The binder covered a surface of an Imm26 family immunity protein made largely of loops and strands, where aromatic side chains lay among charged residues and exposed backbone. The binding effects described here, like the structures behind them, were computed predictions and not measurements.

Target sequence: MKKIKLKEGDILSFEIAPQLFGFAKVLAKVKLGDAIEVYDYFGICQNDYKKALISLPLFEQPIILDGYSIFWKRVVKNWDVVGRDENFRFNEMDRAKVKFKYGVPGLFKLIDLNGVSYPNVSQEEAVKYPDYSPYNNQAVLRRINFLLDKRKIKD

Starting minibinder: MNLKGLTADEVVEKLQKRLVEEVEKGKDIYDVLNELRAEVYEQLDDPDAVEYINYALGKFFHFVMILQDNQ

Structure prediction before any mutation:
Amino acid sequence: MKKIKLKEGDILSFEIAPQLFGFAKVLAKVKLGDAIEVYDYFGICQNDYKKALISLPLFEQPIILDGYSIFWKRVVKNWDVVGRDENFRFNEMDRAKVKFKYGVPGLFKLIDLNGVSYPNVSQEEAVKYPDYSPYNNQAVLRRINFLLDKRKIKD
Amino acid sequence: MNLKGLTADEVVEKLQKRLVEEVEKGKDIYDVLNELRAEVYEQLDDPDAVEYINYALGKFFHFVMILQDNQ
Repeated sequence: MKKIKLKEGDILSFEIAPQLFGFAKVLAKVKLGDAIEVYDYFGICQNDYKKALISLPLFEQPIILDGYSIFWKRVVKNWDVVGRDENFRFNEMDRAKVKFKYGVPGLFKLIDLNGVSYPNVSQEEAVKYPDYSPYNNQAVLRRINFLLDKRKIKD
Repeated sequence: MNLKGLTADEVVEKLQKRLVEEVEKGKDIYDVLNELRAEVYEQLDDPDAVEYINYALGKFFHFVMILQDNQ
């Protein structure tokens, strides 16, 4: 099985339903995986990624993707690299704004995309952040489908 | 490491023990975690088992991170 090494600005496409594609951009490579922005745009052609780049984020903040899972065709559906945002930059200040919680109740801490830990954050503040855990391909698709299903129910 | 033929709970226990052992040897916790995840994807085919195992390993990883922070 061939490993594909992702880099900042790479655009991923993934099939969420027959002939319906979602898109994400690689923001940063971190020790836990690859931080990605999943876009609130779904198209019938995976080469339409440029439309995704001008769309809003789907999630409240970036997630960390488990890079092994997206190219491991044995267990999960294929994801593809379909383009690159040539001018994209995700500097140290941008990375510091994306935080996750780790630890246990009463001892939660935050960590940012630079790997900087924030031990003096109140527990009430820390619980507002997502877990410091990577998503595999299936988990990303499940979260997308959950959000899309909520939209249909409200309609 | 051989994970085939084990229940999901047996896999979790084995991976958690390995994580602690390697980190106590001074290996970088992220390198160990990534190697363990790779073994799971290489050897297991059941998506539900893989999801459960990854979740349990991730929570244990958080616990070990807290222990390292306190050293």

Helix 2 of the binder ran past target K31, L32, D66, Y68 and W72, while helix 3 faced target Y102, G103, K109, D131 and R142. Both helices met target Y132. Each variant was made from the parent sequence, meaning the best binder at that point, and compared with it.

## Variant 1: D45Q

D45Q removed the charge from a binder loop residue that formed a salt bridge with target R74. The model predicted an interface of about the same strength. Q45 made no lasting target contact, suggesting that the salt bridge had contributed little. The parent sequence was retained.

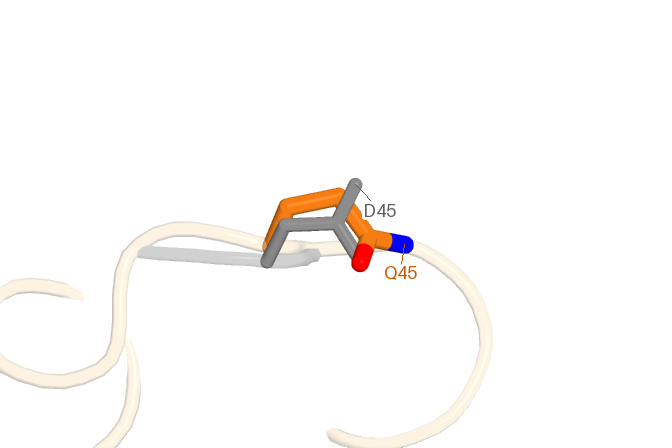
D45Q, with the old binder overlaid on the new pose and no target residue close enough to draw; close-ups show old side chains in gray, new ones in orange and target residues in blue. Here and below, any dashes link polar atoms that lie close in one sampled model; the discussion ignores those that don't recur across predictions.

## Variant 2: E42S

E42S shortened a helix 2 residue that had no persistent contact with the target. It yielded a binder expected to grip about as firmly as the parent sequence. S42 only grazed target M1, consistent with a peripheral position, and was not kept.

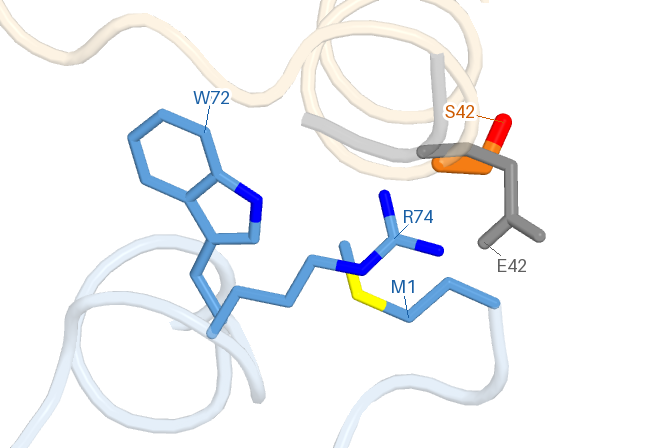
E42S with target M1, W72 and R74.

## Variant 3: H62N

H62N replaced a helix 3 histidine that lay against target Y102, G103, D131 and Y132 and hydrogen-bonded to the Y132 backbone. Following this mutation, the target was predicted to be bound better. N62 kept that bond and the Y102 contact, and its own backbone now hydrogen-bonded to that of target G103. Binder R37 also gained packing against target D66, and binder E51 against target Q138 and R142. The smaller amide probably let the two main chains approach more closely. H62N entered the parent sequence.

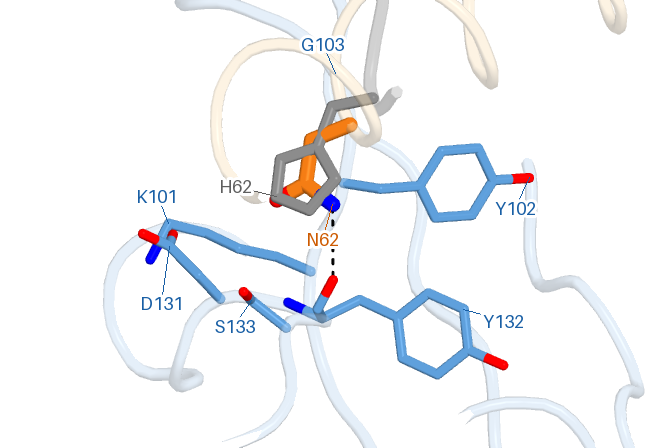
H62N with target Y102, G103, D131 and Y132.

## Variant 4: R37K/F61W

R37K/F61W altered both binding helices. R37 in helix 2 had a salt bridge to target D66 and rested against D66 and P134, while F61 in helix 3 contacted target L32 and Y132. The pair was predicted to be a large setback. K37 kept only the salt bridge, and W61 only the L32 contact. Binder N62 lost its backbone bond to target G103, although binder N70 gained a hydrogen bond to target K109. The bulky indole may have displaced helix 3, but lysine's lost packing could also have mattered. Both mutations were discarded.

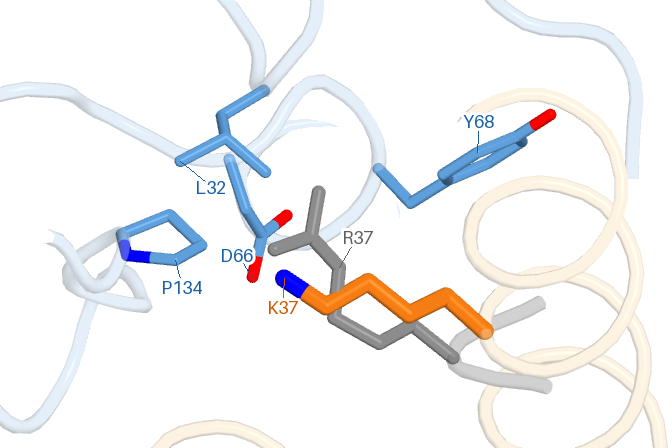
R37K with target L32, D66, Y68 and P134.

## Variant 5: P47G/N62D

P47G/N62D changed two helix 3 residues: P47, which brushed target Q138, and N62, which contacted target Y102 and bonded to the G103 and Y132 backbones. When modelled, this binder underperformed the parent sequence. G47 remained marginal, while D62 touched target Y102 and G103 without either hydrogen bond. The pose shifted, and binder Y41 lost its bond to target D66 while meeting V75 and N136. Aspartate lacks asparagine's side-chain donor, a plausible cause, though glycine may also have loosened the helix. Neither was kept.

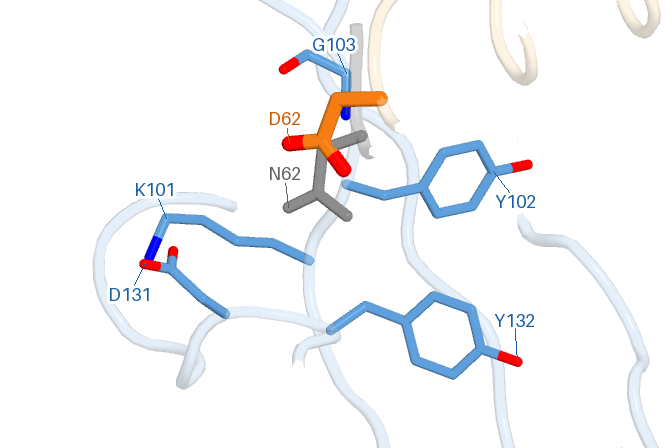
N62D with target Y102, G103, D131 and Y132.

## Variant 6: F61Y/N70W

In helix 3, F61Y/N70W added a hydroxyl to the ring lying against target L32 and Y132, and enlarged a residue that skimmed target L107 and K109. The expected effect was much weaker binding. The binder could not be placed reliably on the target, so no contacts were available to explain the loss or assign it to either mutation. The variant was dropped.

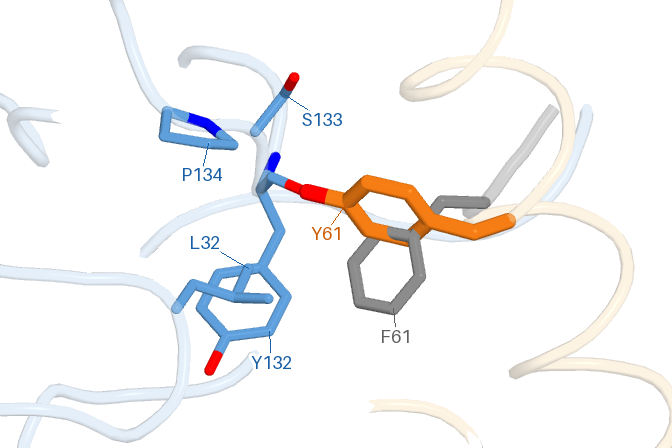
F61Y with target L32, Y132, S133 and P134.

## Variant 7: R37K/N62D

R37K/N62D replaced the arginine beside target D66 and P134 together with the asparagine bonded to target G103 and Y132. The model indicated a weaker interface. K37 held the D66 salt bridge and reached target Y68 but left P134, and D62 again lacked both bonds to the target backbone. This repeated pattern suggested a preference for the amide at position 62, although N62D was never tested alone. The parent sequence stood.

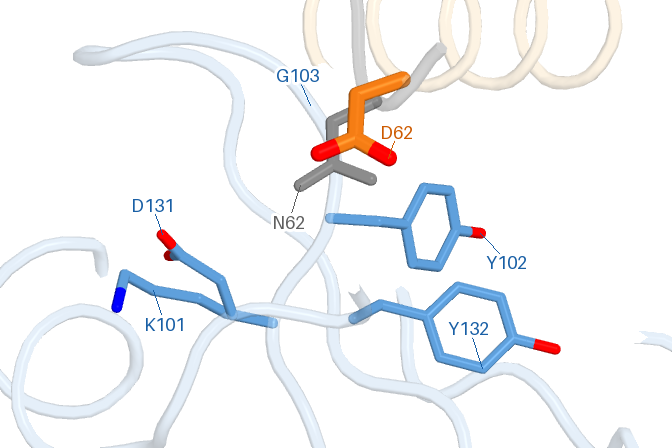
N62D with target K101, Y102, G103 and Y132.

## Variant 8: N34Y

N34Y put an aromatic ring where helix 2 had hydrogen-bonded to the backbone of target K31. The resulting binder was predicted to hold the target about as firmly as before. Y34 gave up that bond and settled against target K3 and Y68, while binder D28 gained a salt bridge to target K31. Gains and losses apparently balanced, and the mutation was not adopted.

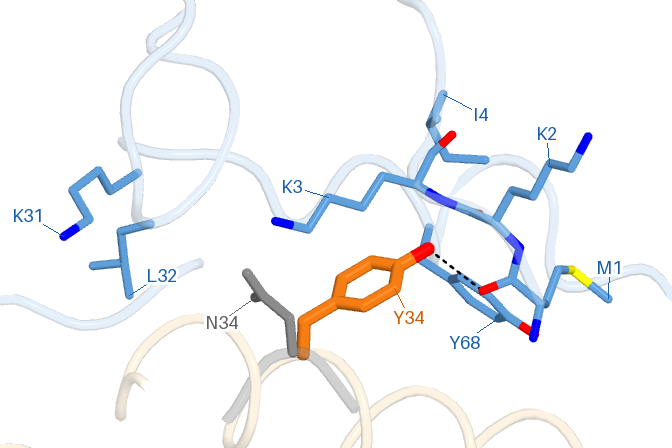
N34Y with target K3, K31, L32 and Y68.

## Variant 9: G58T/I66Q

G58T/I66Q changed a helix 3 glycine that just reached target S133 and an isoleucine nestled against target Y102, G103, L107 and K109. After these mutations, the target was expected to be bound less well. T58 packed against S133, and Q66 hydrogen-bonded to the backbones of target V104 and L107 but lost Y102 and K109. The new bonds may not have repaid the lost nonpolar packing, or threonine may have crowded the interface. Both were set aside.

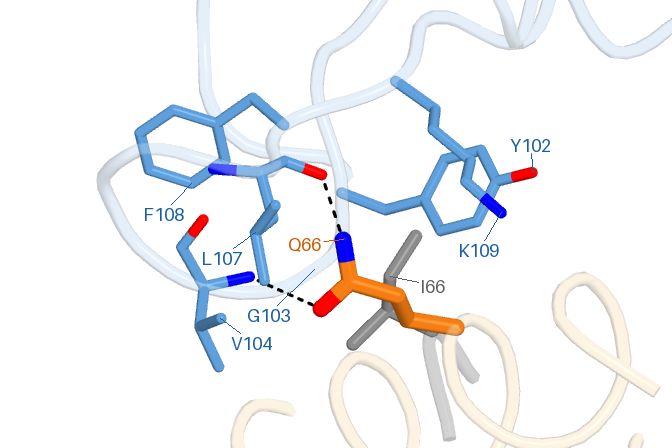
I66Q with target Y102, G103, V104, L107 and K109.

## Variant 10: Y41M

Y41M removed a helix 2 tyrosine that packed among target D66, Y68, S69 and W72, with a hydrogen bond to D66 and another from its backbone to W72. The prediction was a major setback. M41 retained only the packing against S69 and W72, and binder N34, R37 and E51 also lost contacts. As a single change, this suggested that the rigid ring and its hydroxyl anchored helix 2 in a way that flexible methionine could not. Tyrosine stayed.

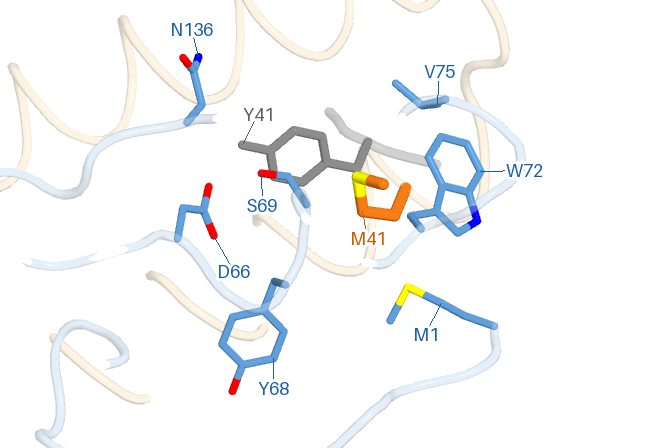
Y41M with target D66, Y68, S69 and W72.

## Variant 11: L44F/E51Q

L44F/E51Q enlarged a loop residue at the edge of target W72 and neutralized a helix 3 glutamate that touched target Q138 and A139 and formed a salt bridge with R142. In the computed assessment, the binder performed like the parent sequence. F44 still made little contact, while Q51 packed against and hydrogen-bonded to target R142. A neutral polar partner seemed sufficient for that arginine. Neither mutation was carried forward.

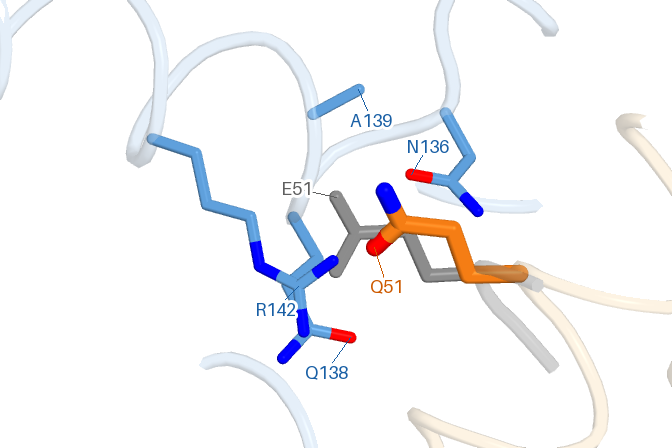
E51Q with target Q138, A139 and R142.

## Variant 12: V50F/D69A

V50F/D69A altered opposite ends of helix 3, where V50 contacted target W72 and D69 made a hydrogen bond to target Y102 and a salt bridge to K109. Binding was predicted to weaken. F50 reached target V75 as well as W72, whereas A69 merely touched K109. Losing the carboxylate's polar interactions offered the simplest explanation, though a cost from the larger F50 could not be excluded. The variant was rejected.

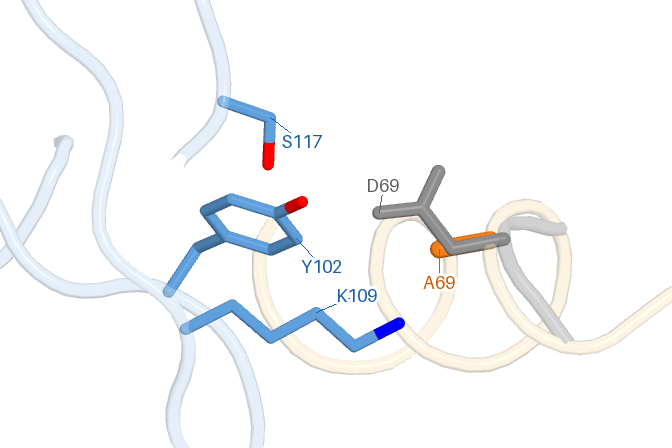
D69A with target Y102, K109 and S117.

## Variant 13: L33M/N34E

L33M/N34E changed neighbors in helix 2, the first lightly touching target L32 and the second bonded to the target K31 backbone. According to the model, interface strength was essentially preserved. M33 had no stable contact, while E34 formed a salt bridge with target K3 and a hydrogen bond with Y68. As with N34Y, position 34 appeared able to exchange partners at little cost. The parent sequence was unchanged.

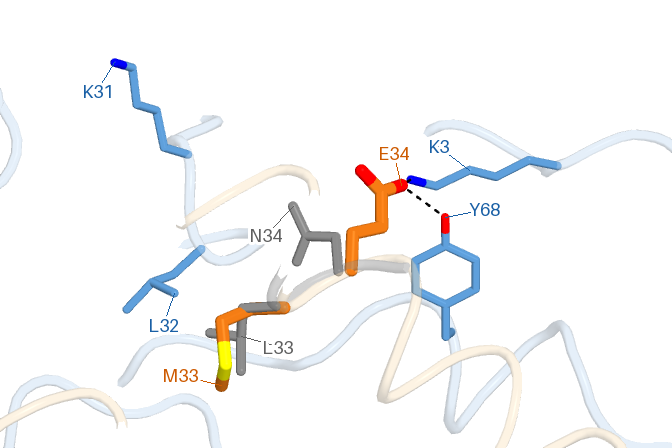
L33M/N34E with target K3, K31, L32 and Y68.

## Variant 14: D45G/I66V

D45G/I66V trimmed the loop aspartate, which by then only grazed target W72, and the isoleucine against target Y102, G103, L107 and K109. This gave a binder with a looser predicted grip. G45 made only glancing contacts and V66 kept the same partners, but binder N34 lost its bond to target K31 and binder D69 its packing against target K109. The local contacts did not clearly explain the result; a more flexible loop or thinner packing was possible. Neither mutation was retained.

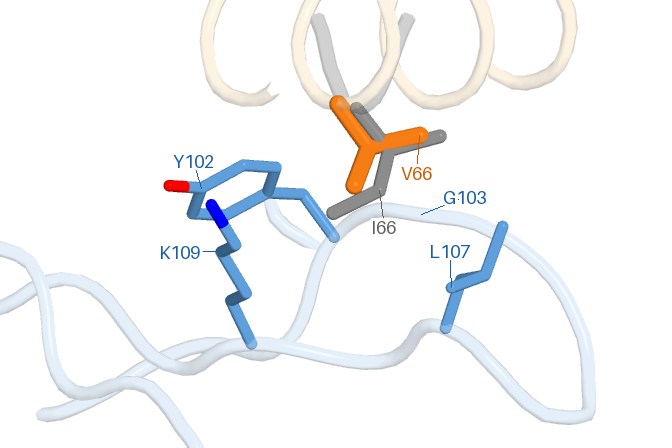
I66V with target Y102, G103, L107 and K109.

## Variant 15: I66L

I66L moved the branch point of the same side chain, which contacted target Y102, G103, L107 and K109. With this mutation, the target was predicted to be bound about as well as by the parent sequence. L66 lost Y102 but kept the other partners, suggesting that nonpolar bulk mattered more than exact shape. Isoleucine remained in place.

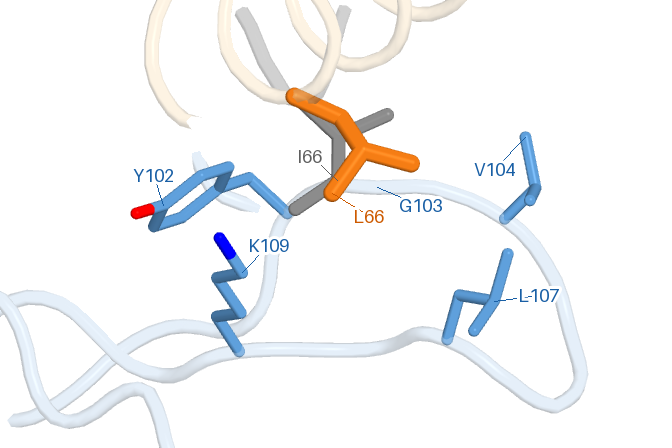
I66L with target Y102, G103, L107 and K109.

## Variant 16: D45E/P47D

D45E/P47D changed the loop and the start of helix 3, where the old residues made faint contact with target W72 and Q138, respectively. The calculation marked it as a likely setback. E45 found no regular partner, and D47 hydrogen-bonded to Q138. Elsewhere, hydrogen bonds from binder N34 to target K31 and from binder Y41 to target W72 disappeared. Altering the turn between the helices may have disturbed the seating of helix 2. The pair was not kept.

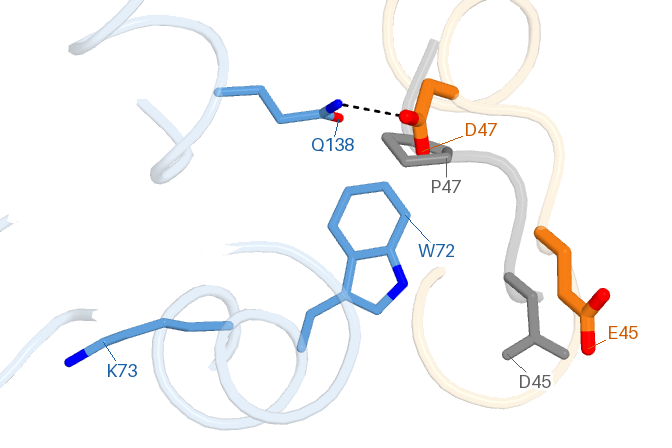
D45E/P47D with target W72, K73 and Q138.

## Variant 17: Y30H/A38L

Y30H/A38L changed two helix 2 residues. Y30 lay against target K31, L32 and Y132, hydrogen-bonding to the last, and A38 touched target Y68. As modelled, the binder outperformed the parent sequence. H30 preserved the tyrosine's contacts, L38 reached target M1 in addition to Y68, and binder D28 gained a salt bridge to target K31. Leucine may have buried more nonpolar surface, or the smaller ring may have fitted better; their contributions were not separated. Both were carried forward.

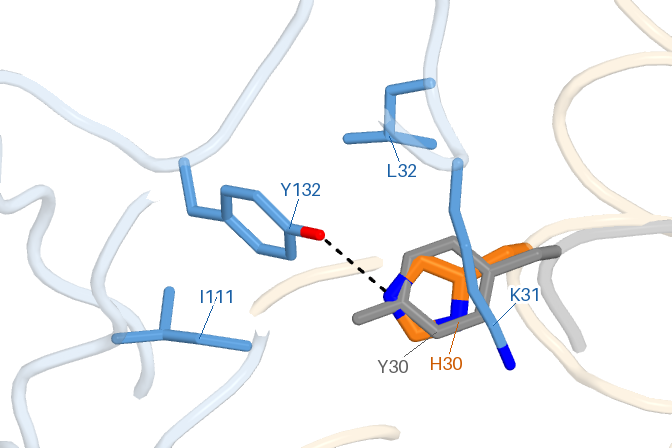
Y30H with target K31, L32, I111 and Y132.

## Final design and target preferences

The best design overall was Y30H/A38L/H62N, predicted to bind far better than the starting sequence and with a confidently modelled interface.

Final sequence: MNLKGLTADEVVEKLQKRLVEEVEKGKDIHDVLNELRLEVYEQLDDPDAVEYINYALGKFFNFVMILQDNQ

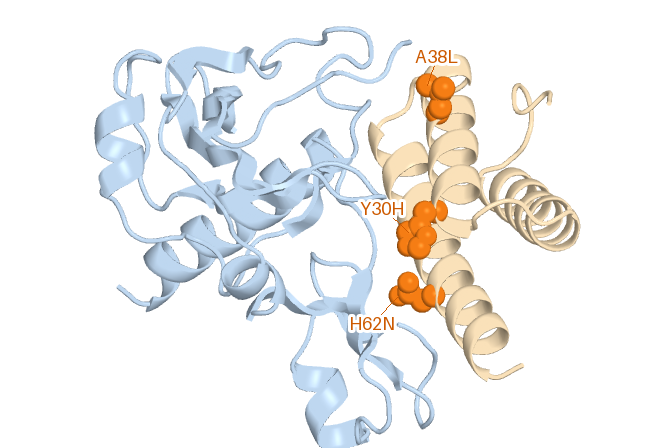
The final complex, with the target in pale blue, the binder in pale orange and the side chains changed by Y30H/A38L/H62N as orange spheres.

The predictions most clearly favored tyrosine at binder position 41, against target D66, Y68, S69 and W72, and a small neutral amide at 62, bonding to the backbone of target G103 and Y132. Position 66 accepted either isoleucine or leucine. Less directly, paired mutations favored arginine at 37 beside target D66 and P134, phenylalanine at 61 against target L32 and Y132, and aspartate at 69 for target Y102 and K109. They also favored histidine at 30 together with leucine at 38.

Binder positions 34, 42 and 51 tolerated the substitutions tried, without predicted gain. The models argued against replacing the ring at 41 with a flexible chain. They also disfavored variants that included a larger aromatic at 61, aspartate at 62, a smaller or polar residue at 66, or loss of proline at 47. Overall, they favored nonpolar packing combined with matched hydrogen bonds, and new contacts did not reliably compensate for disturbing the existing ones.